# Side-chain swaps in a minibinder against a zinc-binding protein

The binder covers a surface of a zinc-binding protein formed by helices and their neighboring loops. The helices present mostly nonpolar side chains, while the loops offer exposed backbone and several charged groups.

Target sequence: MDIQVAKVGVVSCSGEEIPEGTLCRLACRRVLDERPGETVTICLPLFIAGGEEERTFASNYPTITVDGCDKLCAAKATEMLSGKPSKSLSIPEILQKHGLTPPVKLRHFGPEEEAAVKAVAAEIARAVDEVLEEE

Starting design, a 78-residue minibinder: GYYYYYYYYYLYGSSIEQRAQNLIDFAEEMGFPYEVEKYYDENGEAKRIELYIALSNSHILIVLDKEKREMSVYFRDQ

In silico complex, binder last:
Amino acid sequence: MDIQVAKVGVVSCSGEEIPEGTLCRLACRRVLDERPGETVTICLPLFIAGGEEERTFASNYPTITVDGCDKLCAAKATEMLSGKPSKSLSIPEILQKHGLTPPVKLRHFGPEEEAAVKAVAAEIARAVDEVLEEE
Amino acid sequence: GYYYYYYYYYLYGSSIEQRAQNLIDFAEEMGFPYEVEKYYDENGEAKRIELYIALSNSHILIVLDKEKREMSVYFRDQ
């Protein structure tokens, strides 16, 4: 019996000029690396520049967006250009929920930042599981 | 700063002009500063478009190349 494996789209903001943006990228990358059969992504600039084939991303995959700041570029681009996200995650809200402070390093994270990366990755992974269960 | 992080994508379908316009439209809708430089072939058609955009938390350079059918994305080093 063949089982169709649904994939969940993960679209992250491209911001690395604040630590929350770097955190967003590293956490999303971790989830994608750990769950390659269940997740798929598209680079945000390509998505925005996209033709028809890129603009169907959120129609093809229920999509989670992850944003590092209050401009919500990933969530807004997804909704404006493709379809409403299934879930929209905010790095500041996740950190607050877990009692964590934002990292102070901009980009070159080390062991001190690992707790934050793990917490955010766990929240993204949980969102992936929730979306897969609802399908 | 110096741009780093390099991604490239092979392009199908839409022209580099349309893709540049899509990026510009988004930047204008969001109120993000941008600059565009276009380079033309001997027939007056764009062969390369360079787009500098200040997304909310990143400054990026996007290069669209007609002959290679590629989009390259570079992120700014702080």

All structures and outcomes here are computed predictions of the interface, not measurements. Each trial applies its swaps to the running best and is judged against it.

## Trial 1: F26M

F26M ranks far worse. In the binder's first helix, Phe26 rests on the target's Ile48, Ala77 and Met80, whereas the methionine variant cannot be placed reliably. A flexible chain probably substitutes poorly for a rigid ring on this nonpolar patch.

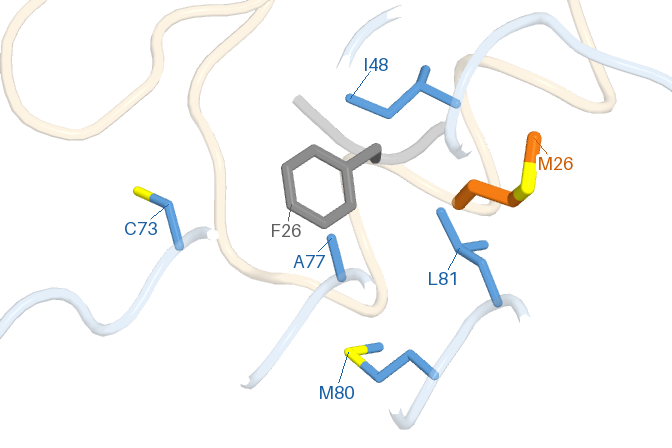
F26M near target Ile48, Ala77 and Met80, with the old side chain gray, the new one orange and target residues blue. Only one of the repeated predictions is pictured each time, with dashes for its possible hydrogen bonds; the description keeps to bonds found in a majority of the models.

## Trial 2: F26W and E29R

The calculation disfavors F26W with E29R. Glu29 lies against target Met80, beside the patch under Phe26. Tryptophan may be too bulky here, but the predicted arrangement is uncertain, and its effect cannot be separated from the charge reversal.

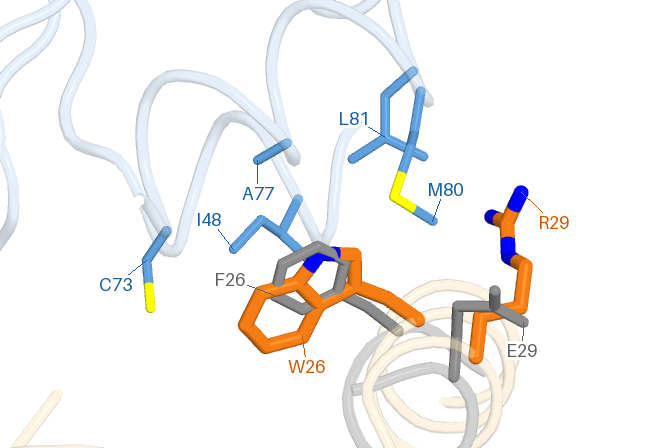
F26W and E29R near target Ile48, Ala77 and Met80.

## Trial 3: Y9V and R19T

Y9V with R19T is far inferior by the score. Tyr9, on the first strand, covers target Cys43 and Leu46. Helical Arg19 hydrogen-bonds to the target's Ala49 backbone and forms salt bridges with Glu53 and Glu54. No dependable complex emerges, perhaps because the shorter replacements cannot reach these partners.

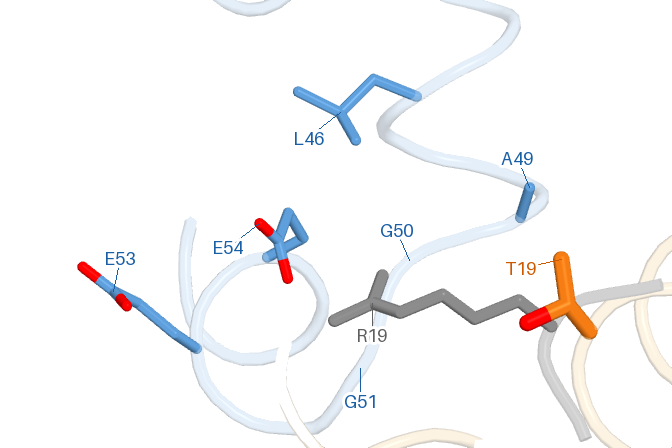
R19T near target Ala49, Glu53 and Glu54.

## Trial 4: N22Q, N57K and V73A

Together, N22Q, N57K and V73A rank much worse. Asn22 hydrogen-bonds to the backbone of target Gly50, loop residue Asn57 pairs backbone to backbone with target Glu16 and Glu17, and Val73 touches target Pro45. The variant's placement is uncertain, leaving the cause unresolved.

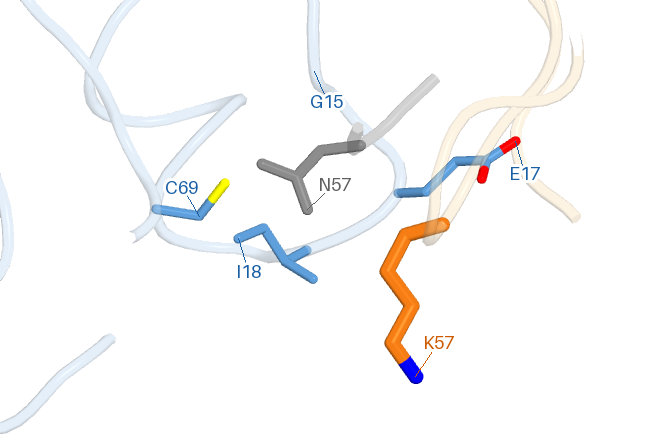
N57K overlaid on the earlier design's pose, near target Gly15, Glu17 and Ile18.

## Trial 5: S58G and D77E

S58G with D77E is disfavored. Ser58 only grazes the target's Ser14–Glu17 loop, while Asp77 forms a salt bridge with target Arg107. Glycine could loosen the fourth strand, or the longer acid could misalign the bridge; the model is too uncertain to say.

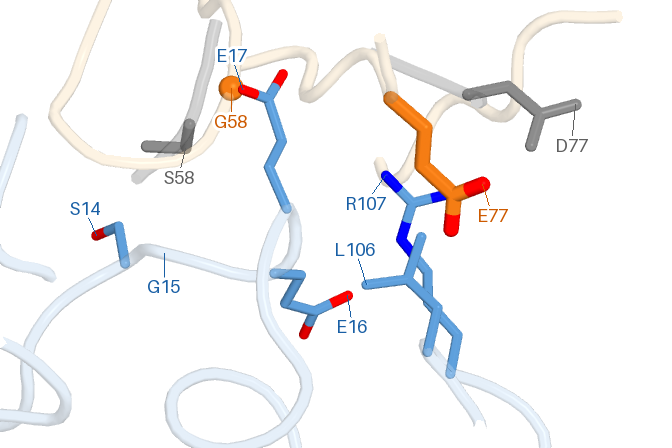
S58G and D77E overlaid on the earlier design's pose, near target Glu16, Glu17 and Arg107.

## Trial 6: Y9E, F26L and L55K

The score falls steeply with Y9E, F26L and L55K. These swaps remove the rings over target Leu46 and Ile48 and put a charge where Leu55 brushes target Ser14. Lost nonpolar coverage is a plausible cause, though no reliable geometry is available to confirm it.

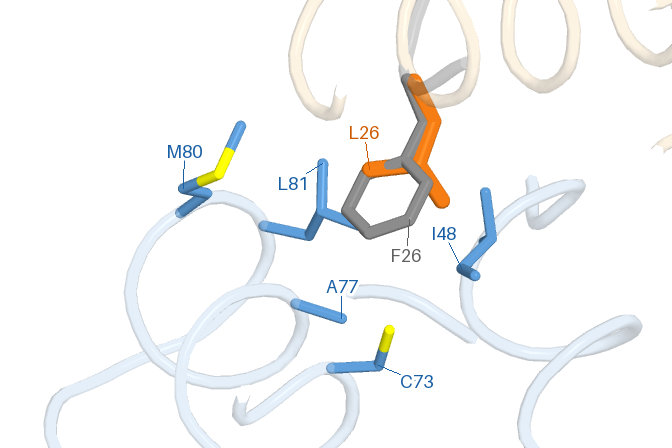
F26L overlaid on the earlier design's pose, near target Ile48, Ala77 and Met80.

## Trial 7: I60Q

I60Q ranks far better and becomes the running best. On the fourth strand, Ile60 leans on target Pro45, whereas Gln60 hydrogen-bonds to both the backbone and the side chain of target Ser14. Its amide appears to satisfy polar groups that isoleucine cannot. Nearby, binder Leu55 and Ser56 settle against target Cys73, while Asn57 loses its backbone bond to target Glu17.

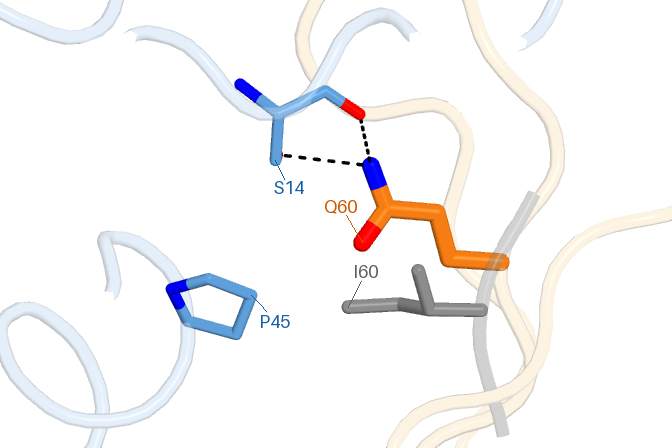
I60Q with target Ser14 and Pro45.

## Trial 8: S58R

S58R is inferior by the score. In the running best, Ser58 hydrogen-bonds to the target backbone from Gly15 to Glu17. Arginine gives up these bonds, gains a salt bridge with target Glu16 and approaches the like charge of target Arg107. The bridge apparently fails to repay those costs.

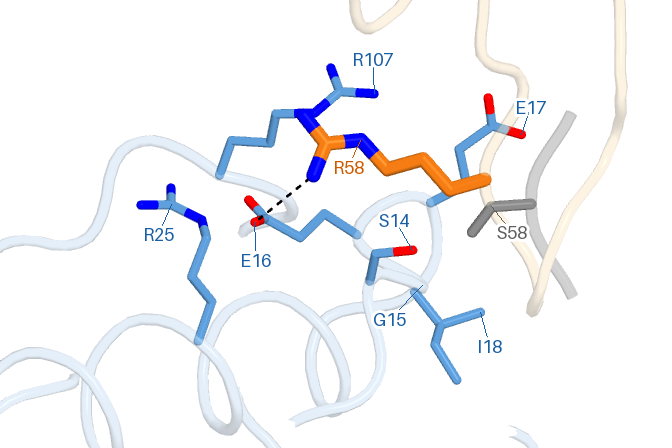
S58R near target Gly15, Glu16, Glu17 and Arg107.

## Trial 9: S58L and H59Q

S58L with H59Q ranks worse. Leu58 touches target Glu17 but lacks serine's hydrogen bonds, and Gln59 hardly reaches that glutamate, to which His59 is hydrogen-bonded. Either loss could matter, and both suggest that this loop needs closely fitted polar partners.

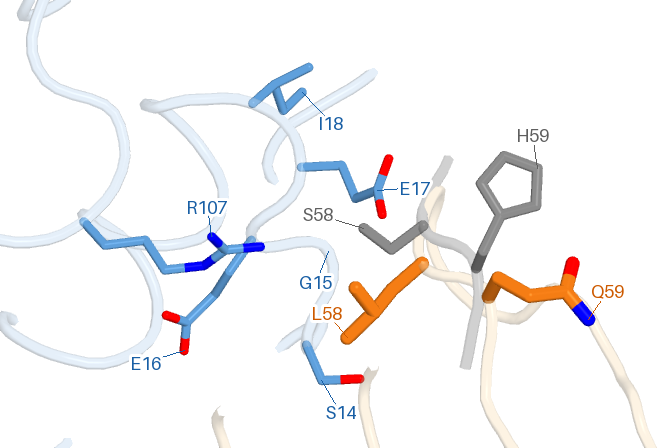
S58L and H59Q near target Gly15, Glu16 and Glu17.

## Trial 10: S14E and N57H

S14E with N57H leaves the ranking essentially unchanged, and neither is kept. Binder loop residue 14 exchanges a backbone hydrogen bond to target Glu53 for contact with Gly51. His57 retains target Cys69, leaves Lys71, and gains Gly15, Ile18 and a backbone bond to Glu17. Gains and losses seem to cancel.

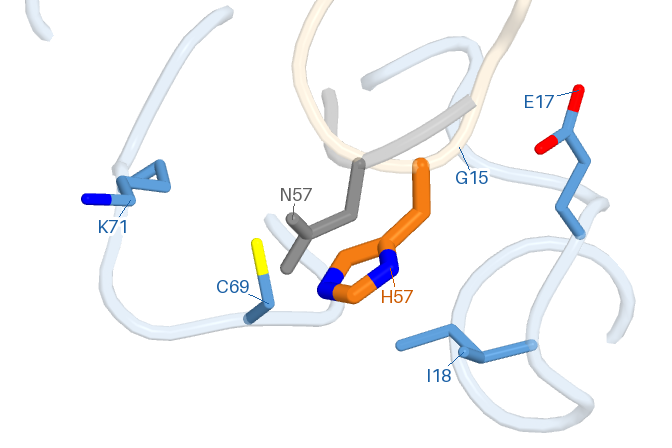
N57H near target Gly15, Glu17, Ile18, Cys69 and Lys71.

## Trial 11: S14I and L64F

The calculation favors S14I with L64F, and both are carried forward. Ile14 lies against target Gly51, replacing the bond to Glu53. On the fourth strand, Phe64 reaches target Ala49, whereas leucine has no lasting contact. Added nonpolar coverage of these small residues may explain the gain, though neither swap is tested alone.

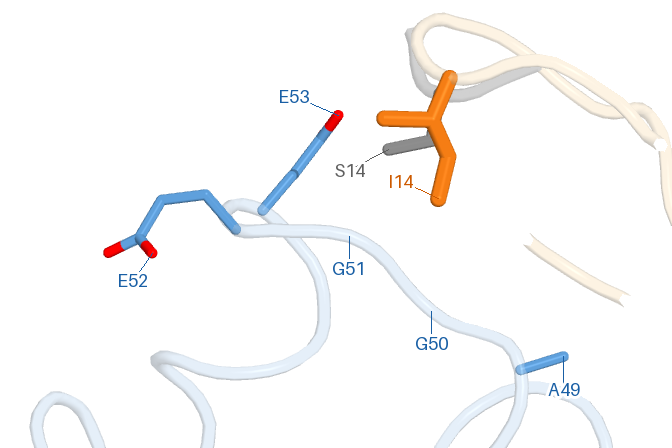
S14I near target Gly51 and Glu53.

## Trial 12: Y9F, R19Y and L55V

Y9F, R19Y and L55V are strongly disfavored as a set. Phe9 preserves the contacts with target Cys43 and Leu46. Tyr19 touches target Ala49 and Gly50 but forfeits the Glu54 salt bridge, and the shorter Val55 withdraws from target Ile48 and Cys73. These last two swaps are the likelier causes.

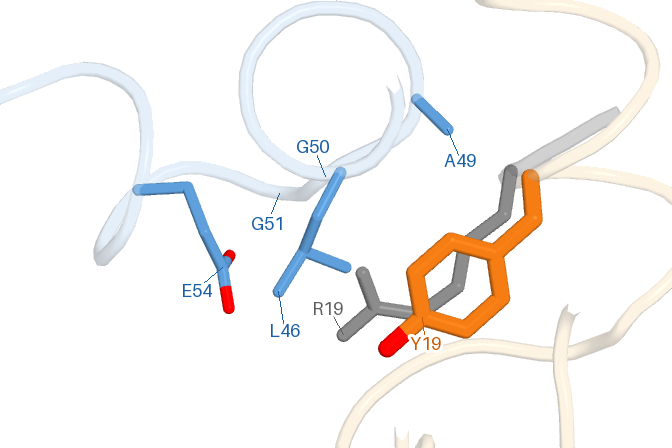
R19Y near target Ala49, Gly50 and Glu54.

## Trial 13: Y6G, E29R and A54L

Y6G, E29R and A54L prove superior by the score, giving a new running best. Strand positions 6 and 54 have no persistent target contact before or after, and Arg29 touches target Met80 as glutamate does. These contacts do not explain the gain. It may be indirect, since binder Tyr4 acquires a hydrogen bond to target Arg107 and Leu55 meets target Ser14.

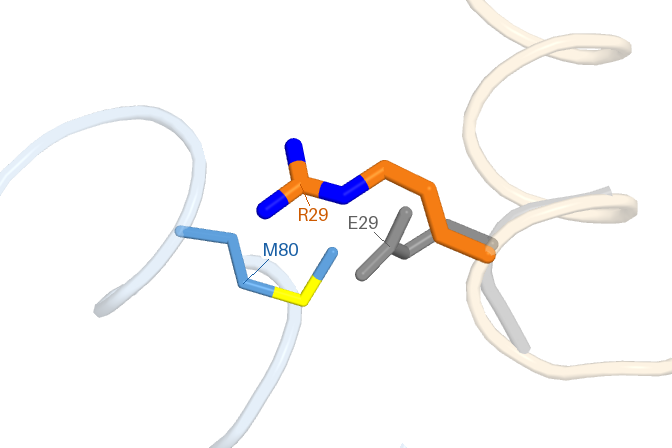
E29R beside target Met80.

## Trial 14: I53V

I53V ranks about level and is not retained. Neither side chain at this third-strand position engages the target steadily, and the loss of binder Leu55's contact with target Ser14 seems to matter little.

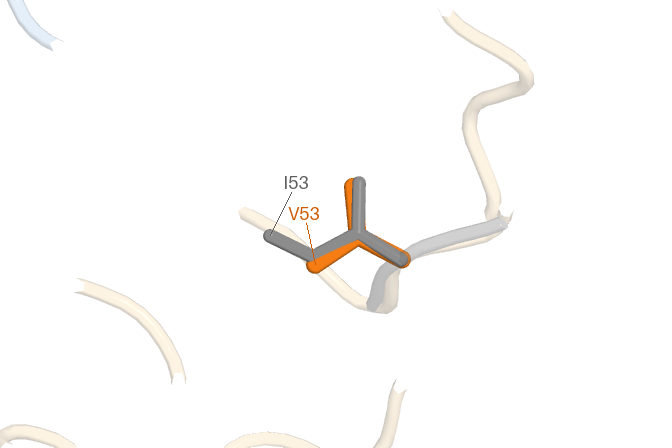
I53V, with no target residue close enough to be drawn.

## Trial 15: F26N and F75M

With F26N and F75M, the design ranks far worse. Asn26 hydrogen-bonds to the target's Ile48 backbone and touches Ile48 and Leu81, but leaves Ala77 and Met80. On the fifth strand, Met75 keeps phenylalanine's contact with target Glu16. A small amide is probably poor compensation for the ring at position 26, although Met75 may contribute.

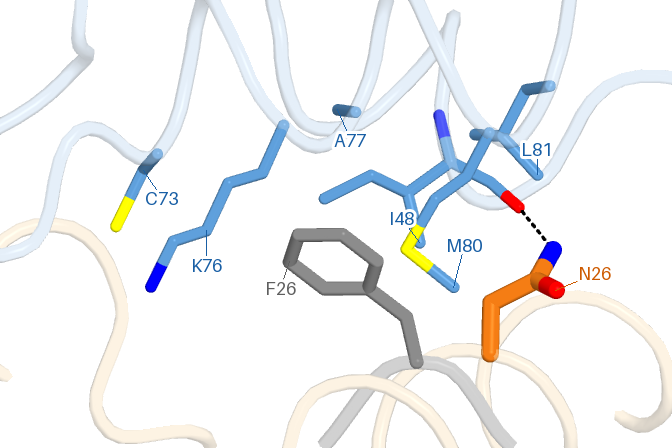
F26N near target Ile48, Ala77, Met80 and Leu81.

## Trial 16: I14E and R19Q

The calculation disfavors I14E with R19Q. Glu14 still touches target Gly51. Gln19 stays against target Ala49 but loses the backbone hydrogen bond there and the Glu54 salt bridge, while binder Tyr4 releases target Arg107. Removing a positive charge and adding a negative one plausibly suits this acidic edge poorly.

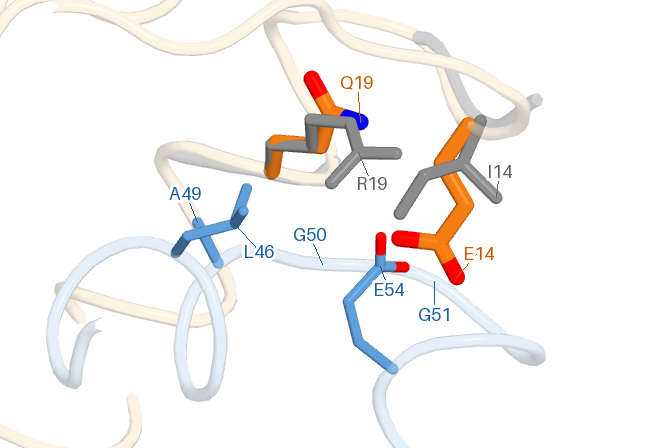
I14E and R19Q near target Ala49, Gly51 and Glu54.

## Trial 17: Y4M, L23A and F26H

Y4M, L23A and F26H are greatly inferior by the score. Methionine lacks the hydroxyl that Tyr4 can offer target Arg107, alanine shortens Leu23's reach over target Ile48 and Ala49, and histidine makes position 26 more polar. Any could contribute, as the prediction settles on no credible arrangement.

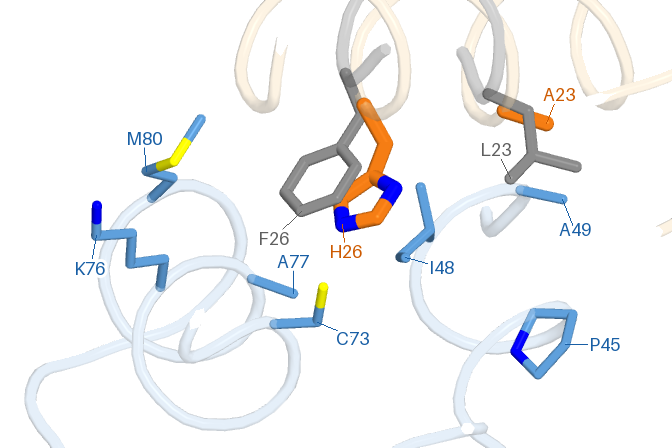
L23A and F26H overlaid on the earlier design's pose, near target Ile48, Ala49, Ala77 and Met80.

## The final design and what the target wants

The best design overall comes from trial 13 and carries Y6G, S14I, E29R, A54L, I60Q and L64F. It ranks far better than the start, and its interface is predicted with confidence.

Final sequence: GYYYYGYYYYLYGISIEQRAQNLIDFAERMGFPYEVEKYYDENGEAKRIELYILLSNSHQLIVFDKEKREMSVYFRDQ

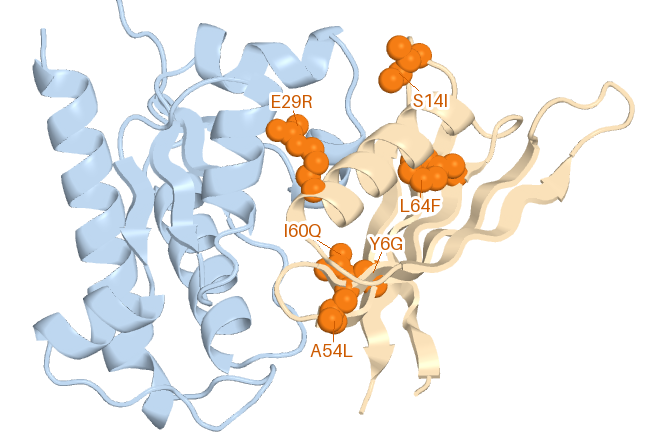
The final complex, with the target pale blue, the binder pale orange and side chains that differ from the start as orange spheres.

Over the target's helices, the predictions favor nonpolar coverage. Binder Phe26 spans Ile48, Ala77 and Met80, and every variant replacing it ranks lower, although only methionine is tested alone. Binder Tyr9, Leu23, Leu55 and Phe64 extend the coverage, with less direct evidence for each.

Along the target's Ser14–Glu17 loop, the predictions favor hydrogen-bonding partners: glutamine at binder position 60, the clearest single gain, with a small serine at 58 and histidine at 59. At the edges, the favored design pairs binder Arg19 with target Glu54, and binder Tyr4 and Asp77 with target Arg107.

The calculations argue against losing the phenylalanine at 26, placing bulky or positive side chains at 58 and, more tentatively, removing the charge at 19 or shortening the leucines at 23 and 55.